Redesigning an antibody interface against a FeoA family protein

The target is a bacterial protein of the FeoA family, whose members are associated with ferrous iron uptake. The modelled site spans a helix, the loop after it and nearby strands.

Target sequence: MRKRTGKPCTESPAYSGRIKLIEATIGEKYIVESIDKDDPSILRKLCSMGILPGVEVIVRRKQPTIIFEVYHSRFAVDKLIGDKIYVKQLHSHS

Starting antibody Fv: VH: QVQLQQSGPRLVRPSQTLSLTCAISGDSITNPMSHWSWIRQSPSRGLEWLGRTLYYELWFNDYAVSVKSRITVNPDTSRNQFTLQLNSVTPEDTALYYCARFPLGPGYFAFDYWGQGTLVTVSS VL: QSALTQPASVSGSPGQSITISCTGTSSDDGNLNSVSWYQQHPDKAPKVLLYDVSKRPSGVSSRFSGSKSGNTASLTISGLQAEDQADYHCSSRGSDGGLVFGGGTKLTVL

Here is the predicted structure of the unmutated complex.
Amino acid sequence: MRKRTGKPCTESPAYSGRIKLIEATIGEKYIVESIDKDDPSILRKLCSMGILPGVEVIVRRKQPTIIFEVYHSRFAVDKLIGDKIYVKQLHSHS
Amino acid sequence: QVQLQQSGPRLVRPSQTLSLTCAISGDSITNPMSHWSWIRQSPSRGLEWLGRTLYYELWFNDYAVSVKSRITVNPDTSRNQFTLQLNSVTPEDTALYYCARFPLGPGYFAFDYWGQGTLVTVSS
Amino acid sequence: QSALTQPASVSGSPGQSITISCTGTSSDDGNLNSVSWYQQHPDKAPKVLLYDVSKRPSGVSSRFSGSKSGNTASLTISGLQAEDQADYHCSSRGSDGGLVFGGGTKLTVL
Repeated sequence: MRKRTGKPCTESPAYSGRIKLIEATIGEKYIVESIDKDDPSILRKLCSMGILPGVEVIVRRKQPTIIFEVYHSRFAVDKLIGDKIYVKQLHSHS
Repeated sequence: QVQLQQSGPRLVRPSQTLSLTCAISGDSITNPMSHWSWIRQSPSRGLEWLGRTLYYELWFNDYAVSVKSRITVNPDTSRNQFTLQLNSVTPEDTALYYCARFPLGPGYFAFDYWGQGTLVTVSS
Repeated sequence: QSALTQPASVSGSPGQSITISCTGTSSDDGNLNSVSWYQQHPDKAPKVLLYDVSKRPSGVSSRFSGSKSGNTASLTISGLQAEDQADYHCSSRGSDGGLVFGGGTKLTVL
């Protein structure tokens, strides 16, 4: 809901941007923000793996394939599938 | 509060189709955070996951390789239930059949609710 | 054989600790993903004991604990009690999100 359009007045929400899974910092915890739904066969694979908005992920490796963890489940995906996953870092400071 | 109630015939003839129903209460079959599975158990094979149905924008099915050519799992949203159909059964399909819920979040990834079980005998 | 190997049986005396192993294949696709454990008493449906390797659902005794090292997950039952006599099953997710079970372990309490 929070669309940021103001130039001089920045809204107070914390970090609101999303990044591709491949752009996540290795070892850091992220939450799946969205998945691209344009290819039904890829969508099926993501759903079968349980990779849906709200699920926590940690990237472990980016080459030659993206390896990431979802609650101790380790998955390896090629770039085509990985590019469909967008994540947002949890704002934790403690 | 989630309950899974099974129904269906307990005796099936060889070459016929085994058909079972699992009715869901306390959750919705269209809940995108729940997968709905059929699992069977026999003394010789132990627990064997057969397949599932799941909903996220579209309906999807995943089936175990061992039964993939013979199995269909169908959701019924109007009755909040899902069915197992296993075609061309043989006596090797004699087993105790369970339906079960597999929740995805937050981080469960285990079968947390099971139906009561239905012993299906395949015999002449 | 199943993709997950468990001992067929284990036994222990009341008060002891016992461990049940669950070993995946050495292939990348057979590794232990999101391991869960189920207890099954005779004529009952399985009941989840542990999920995500070591987490206990509400109502499961802290006598049940889980761990994973390499390609082997372990269920440990401390302070063994007569009612722990049951079958125990491990389960894991494949790399595609499919599911597999171990062959099961029968625990006898002597």

Numbering is sequential along each chain. Binder residues are marked VH or VL, and unmarked residues belong to the target. All structures and outcomes here are computed predictions, untested by experiment.

1. Q: VH Tyr56 lies against the target's Ile35, Lys37, Leu43, Cys47, Leu52 and Pro53. VL Asp52 hydrogen-bonds to His72, and VL Arg93 to the backbone of Ser48 and Met49. How does predicted affinity change with VH Y56T, VL D52F and VL R93H? A: It falls sharply, and the starting design remains the running best. No reliable pose emerges. Losing a broad aromatic contact along with polar bonds is a plausible cause, but the replacements cannot be judged separately.

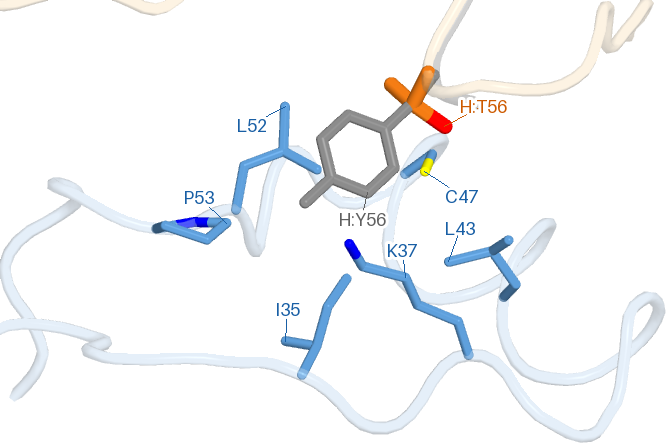
VH Y56T overlaid on the earlier pose, with the old side chain gray, the new one orange and target residues including Leu43, Cys47 and Leu52 blue. Dashes in these pictures mark polar contacts in a single prediction; a bond that most other predictions lack is treated as absent in the text.

2. Q: Besides bonding to the target's backbone, VL Arg93 rests against Met49. Does VL R93K alone make the association less stable? A: Yes, the predicted association is less stable, and the pose is uncertain. Lysine keeps the positive charge, so charge alone seems insufficient. Arginine's flat, branched tip may better bridge neighboring backbone carbonyls.

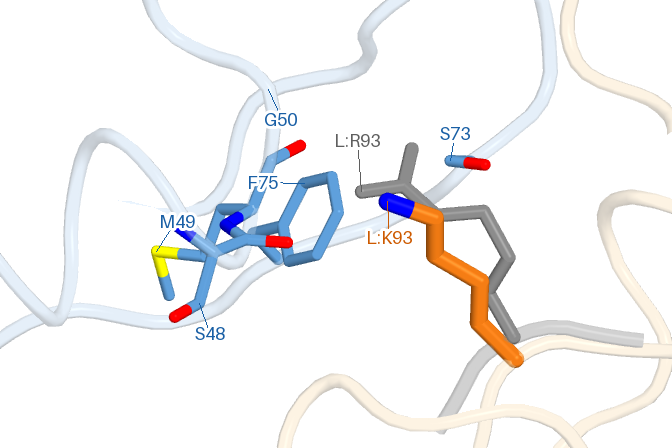
VL R93K overlaid on the earlier pose, near Ser48, Met49 and Phe75.

3. Q: VH Arg52 bonds to the Ser48 backbone, VH Tyr56 covers the patch around Cys47, and VH Phe60 leans on Leu43 and Arg44. How does a design with VH R52Y, Y56F and F60E compare with the running best? A: It probably underperforms by a wide margin. Its contacts cannot be assigned with confidence. Placing a carboxylate by hydrophobic Leu43 could be costly, though either other replacement may contribute.

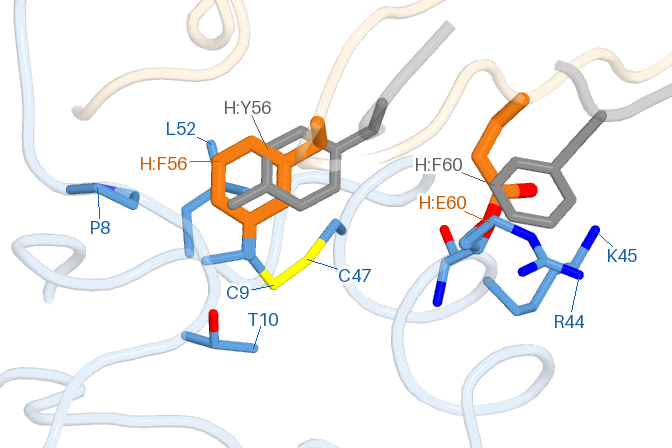
VH Y56F and F60E, shown with target residues including Cys9, Arg44 and Cys47.

4. Q: VL Arg93 holds the backbone at the helix's end, while VL Ser95 only grazes Met49 and Phe75. Is binding preserved, improved or reduced following VL R93I and S95F? A: Predicted binding is preserved, and neither replacement is carried forward. VL Ile93 trades the backbone bonds for contact with Phe75, while VL Phe95 meets Arg74 and bonds backbone to backbone with Ala76. These gains may offset the losses, which include the bond from VH Asp62 to Ser48.

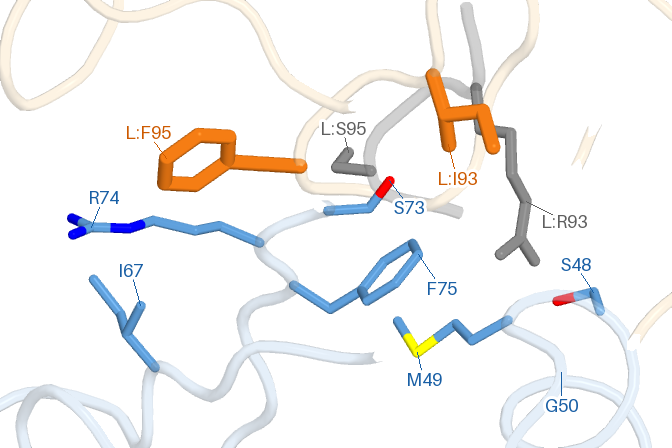
VL R93I and S95F, near Met49, Arg74 and Phe75.

5. Q: VH Leu104, in CDR-H3, sits against Gly50. Does VH L104Y reduce affinity for the target? A: Yes, it reduces predicted affinity. There is no dependable pose to explain why, but a contact with glycine lies close to the backbone, where a larger, rigid ring may fit poorly.

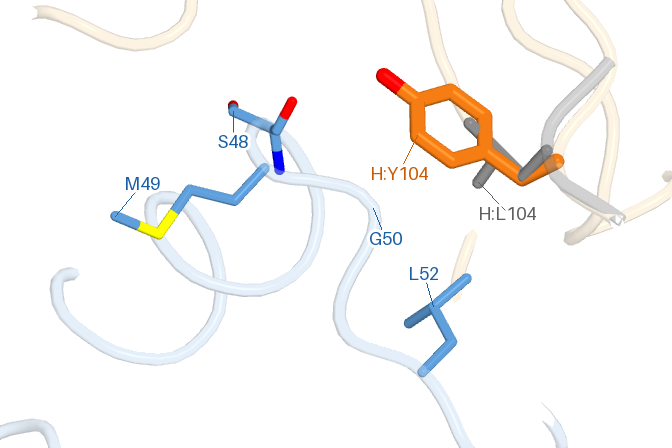
VH L104Y overlaid on the earlier pose, near Met49, Gly50 and Leu52.

6. Q: VH Pro32 and VH Met33 brush Leu52, the latter also Val55, and VL Ser95 skims Met49 and Phe75. True or false: VH P32V, VH M33R and VL S95F would cost some binding. A: False; the design gains predicted binding and becomes the running best. VH Arg33 lies along Leu52 and bonds to the Pro53 backbone, VL Phe95 covers Arg74 and Ala76, and VH Val32 stays peripheral. Fuller contact at these edges may outweigh hydrogen bonds lost at Ser48 and Ser73, though no single replacement can take the credit.

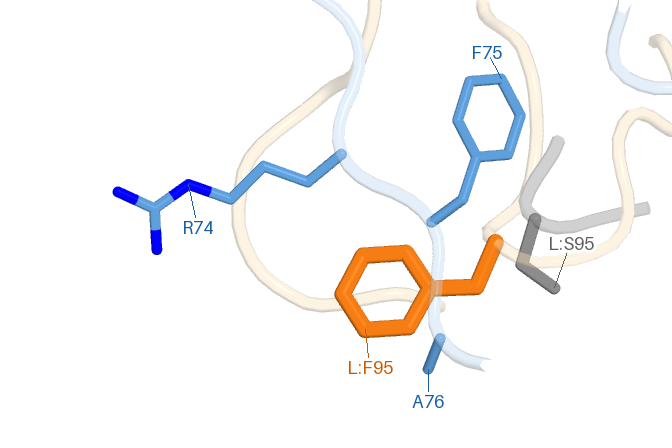
VL S95F, near Arg74, Phe75 and Ala76.

7. Q: VL Lys55 makes glancing contact with His72, as VL Asp96 does with Met49. What happens to predicted affinity with VL K55T and D96M? A: It falls. VL Met96 settles against Met49, but VL Thr55 has no lasting target contact, and VL Asn33 loses its hold on Ser73 and Arg74, including a backbone hydrogen bond. The added hydrophobic contact may not repay that disruption.

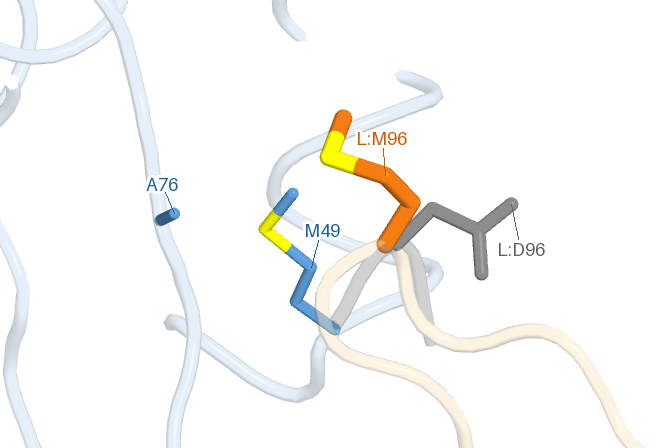
VL D96M, near Met49 and Ala76.

8. Q: VH Leu54 touches Cys47, while VH Ala110 has no consistent partner on the target. Do VH L54F and A110T make the association less stable? A: No, the modelled association becomes more stable, and both join the running best. VH Phe54 still meets Cys47, and VH Thr110 stays off the target. Elsewhere, VL Phe95 picks up Phe75, and VH His35 loses its bond to the Cys47 backbone. The ring may cover the helix better, but an indirect effect of the threonine is also possible.

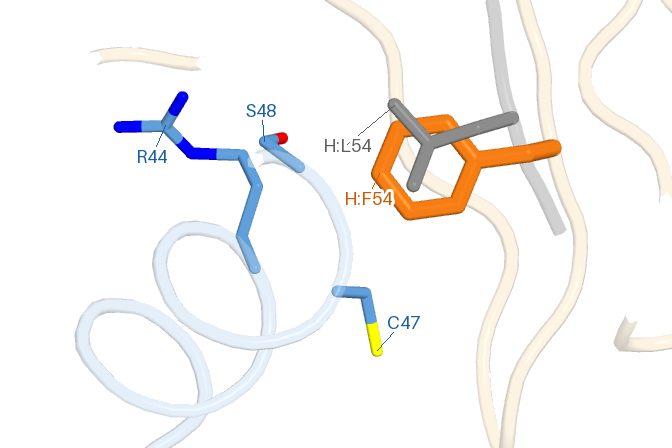
VH L54F, near Arg44, Cys47 and Ser48.

9. Q: VH Tyr56 now nestles among Leu43, Cys47 and Leu52. How does VH Y56Q fare against the running best? A: It probably underperforms, and by a lot. VH Gln56 retains Cys47 but loses the leucines. Because this replacement stands alone, it suggests that the hydrophobic patch needs a broad surface that a slim, polar amide cannot supply.

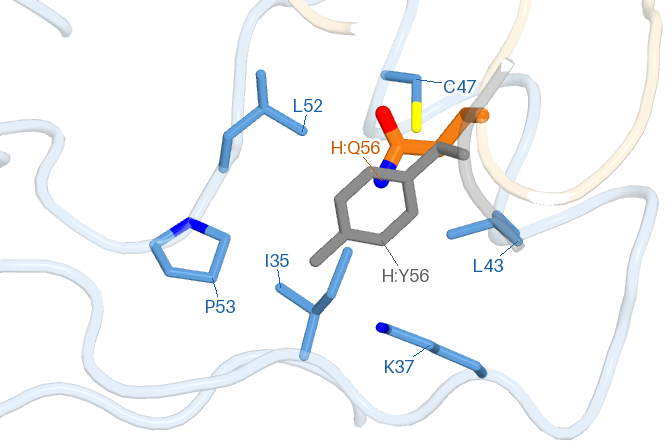
VH Y56Q, near Ile35, Leu43, Cys47 and Leu52.

10. Q: VH Pro103 sits in CDR-H3 without steadily touching the target. Is binding preserved, improved or reduced following VH P103G? A: Predicted binding improves, making this the running best. The glycine makes no lasting contact either, but VH Phe109 gains Gly50 and VL Val53 gains His72. Removing proline's backbone constraint may let the loop and its neighbors settle closer.

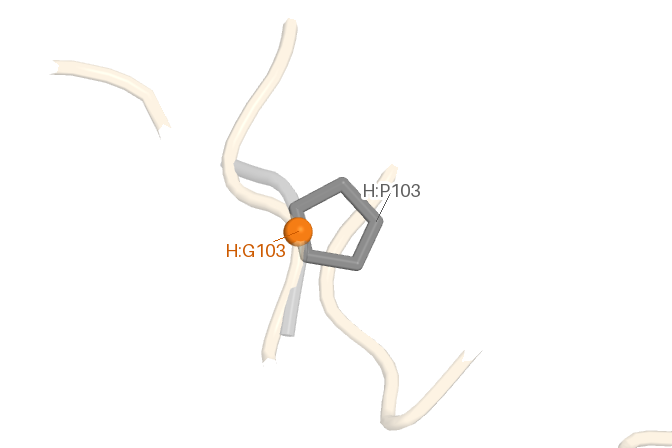
VH P103G, with no target residue close enough to draw.

11. Q: VH Arg33 engages Leu52 and the Pro53 backbone, while VL Lys55 just reaches His72. Do VH R33M and VL K55Y reduce affinity? A: Yes, they reduce predicted affinity. VL Tyr55 presses against His72, but VH Met33 loses the backbone bond and only brushes Leu52, and VH Phe109 leaves Val70. This fits a useful role for the arginine without isolating it.

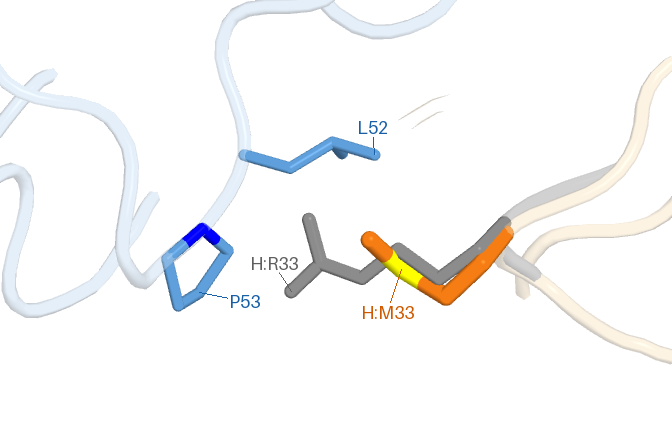
VH R33M, near Leu52 and Pro53.

12. Q: VH Val32 grazes Leu52, VH Arg33 bonds to the Pro53 backbone, and VL Arg93 to that of Ser48 and Met49. True or false: VH V32P, VH R33M and VL R93Y would cost some binding. A: True, much predicted binding is lost. VH Met33 touches Leu52 without bonding to Pro53. VL Tyr93 keeps the Ser48 bond and reaches Phe75 but gives up Met49. Bonds from VH Asp62 to Ser48 and VH Gly107 to Tyr71 also disappear, so a thinner hydrogen-bond network is a likely cause.

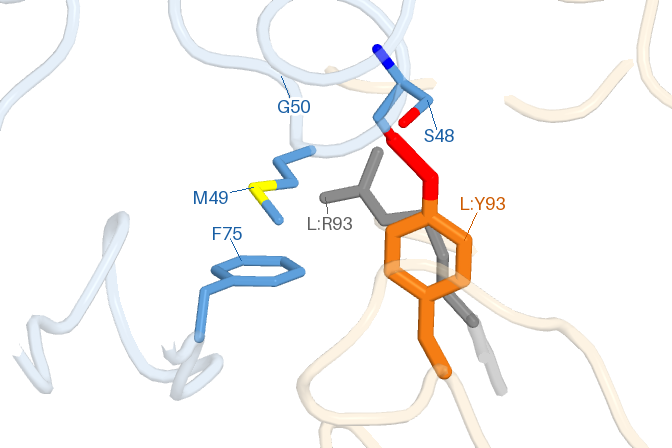
VL R93Y, near Ser48, Met49 and Phe75.

13. Q: VH Phe60 lies across Pro40, Leu43 and Arg44, the VH Asn61 backbone bonds to Arg44, and VL Arg93 holds Ser48 and Met49. How does predicted affinity respond to VH F60R, VH N61Q and VL R93H? A: It falls steeply, leaving no trustworthy pose. The new arginine might repel Arg44, and histidine may be too short to reach the target's backbone, but their shares of the loss are unknown.

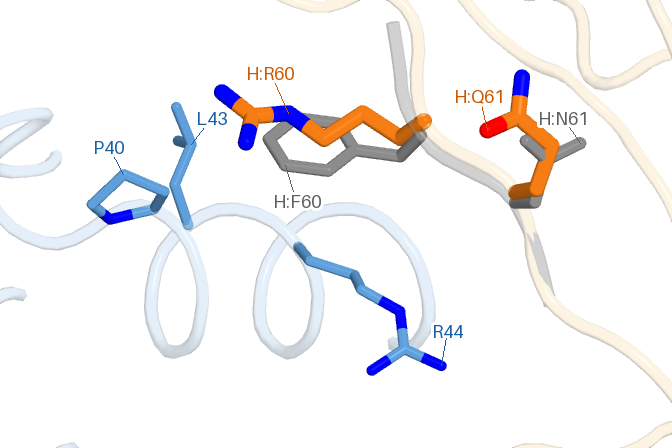
VH F60R and N61Q overlaid on the earlier pose, near Pro40, Leu43 and Arg44.

14. Q: VH Arg33 contacts Leu52 and Pro53, VH Leu104 lightly touches Cys47 and Gly50, and VL Ser34 hydrogen-bonds to Ser73. Do VH R33F, VH L104F and VL S34T make the association less stable? A: Yes, the computed association is far less stable. The new side chains rest on Leu52, Gly50 and Ser73 respectively, but the hydrogen bonds to Pro53 and Ser73 vanish, as do those from VH Asp62 and VH Gly107. Added bulk appears to be a poor substitute for these polar contacts.

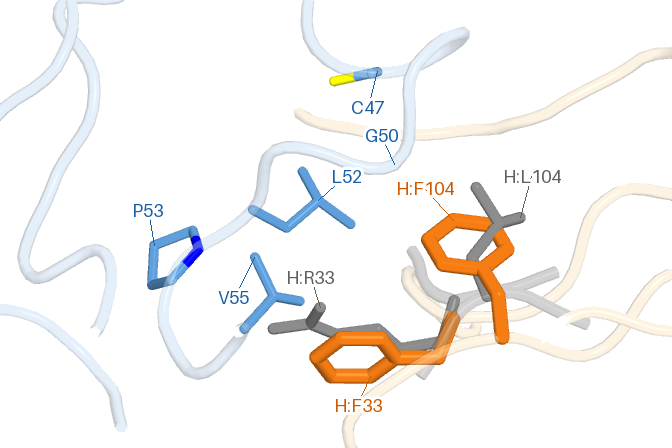
VH R33F and L104F, near Gly50, Leu52 and Pro53.

15. Q: VH Asn61 bonds to Arg44 through its own backbone. How does VH N61T compare with the running best? A: It probably matches it, and is not carried forward. VH Thr61 makes the same bond, likely because a backbone contact depends little on the side chain. VL Ser34 loses a bond to Ser73 at no evident cost.

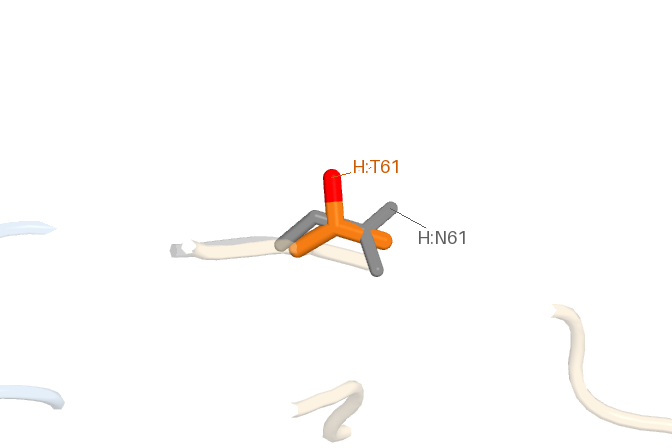
VH N61T, with no target residue close enough to draw.

The overall best is design 10, predicted to be far better than the start. It carries VH P32V, M33R, L54F, P103G and A110T, plus VL S95F.

Final sequence: VH: QVQLQQSGPRLVRPSQTLSLTCAISGDSITNVRSHWSWIRQSPSRGLEWLGRTFYYELWFNDYAVSVKSRITVNPDTSRNQFTLQLNSVTPEDTALYYCARFGLGPGYFTFDYWGQGTLVTVSS VL: QSALTQPASVSGSPGQSITISCTGTSSDDGNLNSVSWYQQHPDKAPKVLLYDVSKRPSGVSSRFSGSKSGNTASLTISGLQAEDQADYHCSSRGFDGGLVFGGGTKLTVL

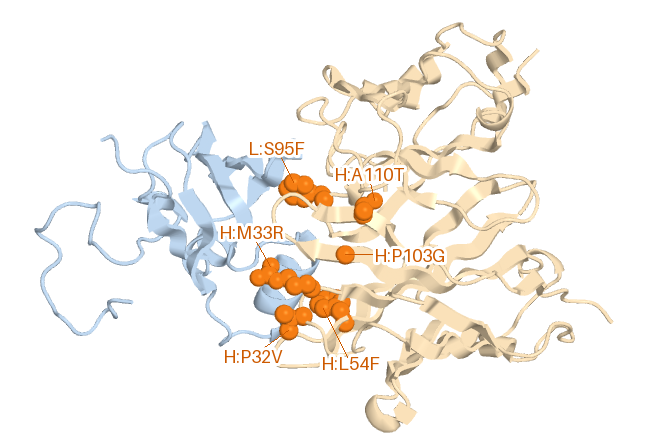
The final complex, with the target pale blue, the binder pale orange and side chains that differ from the start as orange spheres.

The predictions favor aromatic cover for the target's helix and adjoining hydrophobic patch: VH Phe54 on Cys47, VH Tyr56 among Ile35, Leu43 and Leu52, and VH Phe60 by Pro40 and Arg44. Toward the strands, VH Phe109 covers Val70 and Tyr71, and VL Phe95 meets Ala76.

Around those rings, they favor long hydrogen-bond donors that reach exposed backbone, as VH Arg33 and VL Arg93 do. Acidic VH Glu57 and VH Asp62 pair with Lys37 and Arg44, while polar VL Asn33, VL Ser34 and VL Asp52 hold the stretch from His72 to Arg74. Behind the interface, glycine is preferred to proline at VH 103.

Single replacements argue against glutamine at VH 56, tyrosine at VH 104 and lysine at VL 93. Less directly, the combined designs disfavor a charge at VH 60 and warn that extra packing often fails to repay lost hydrogen bonds.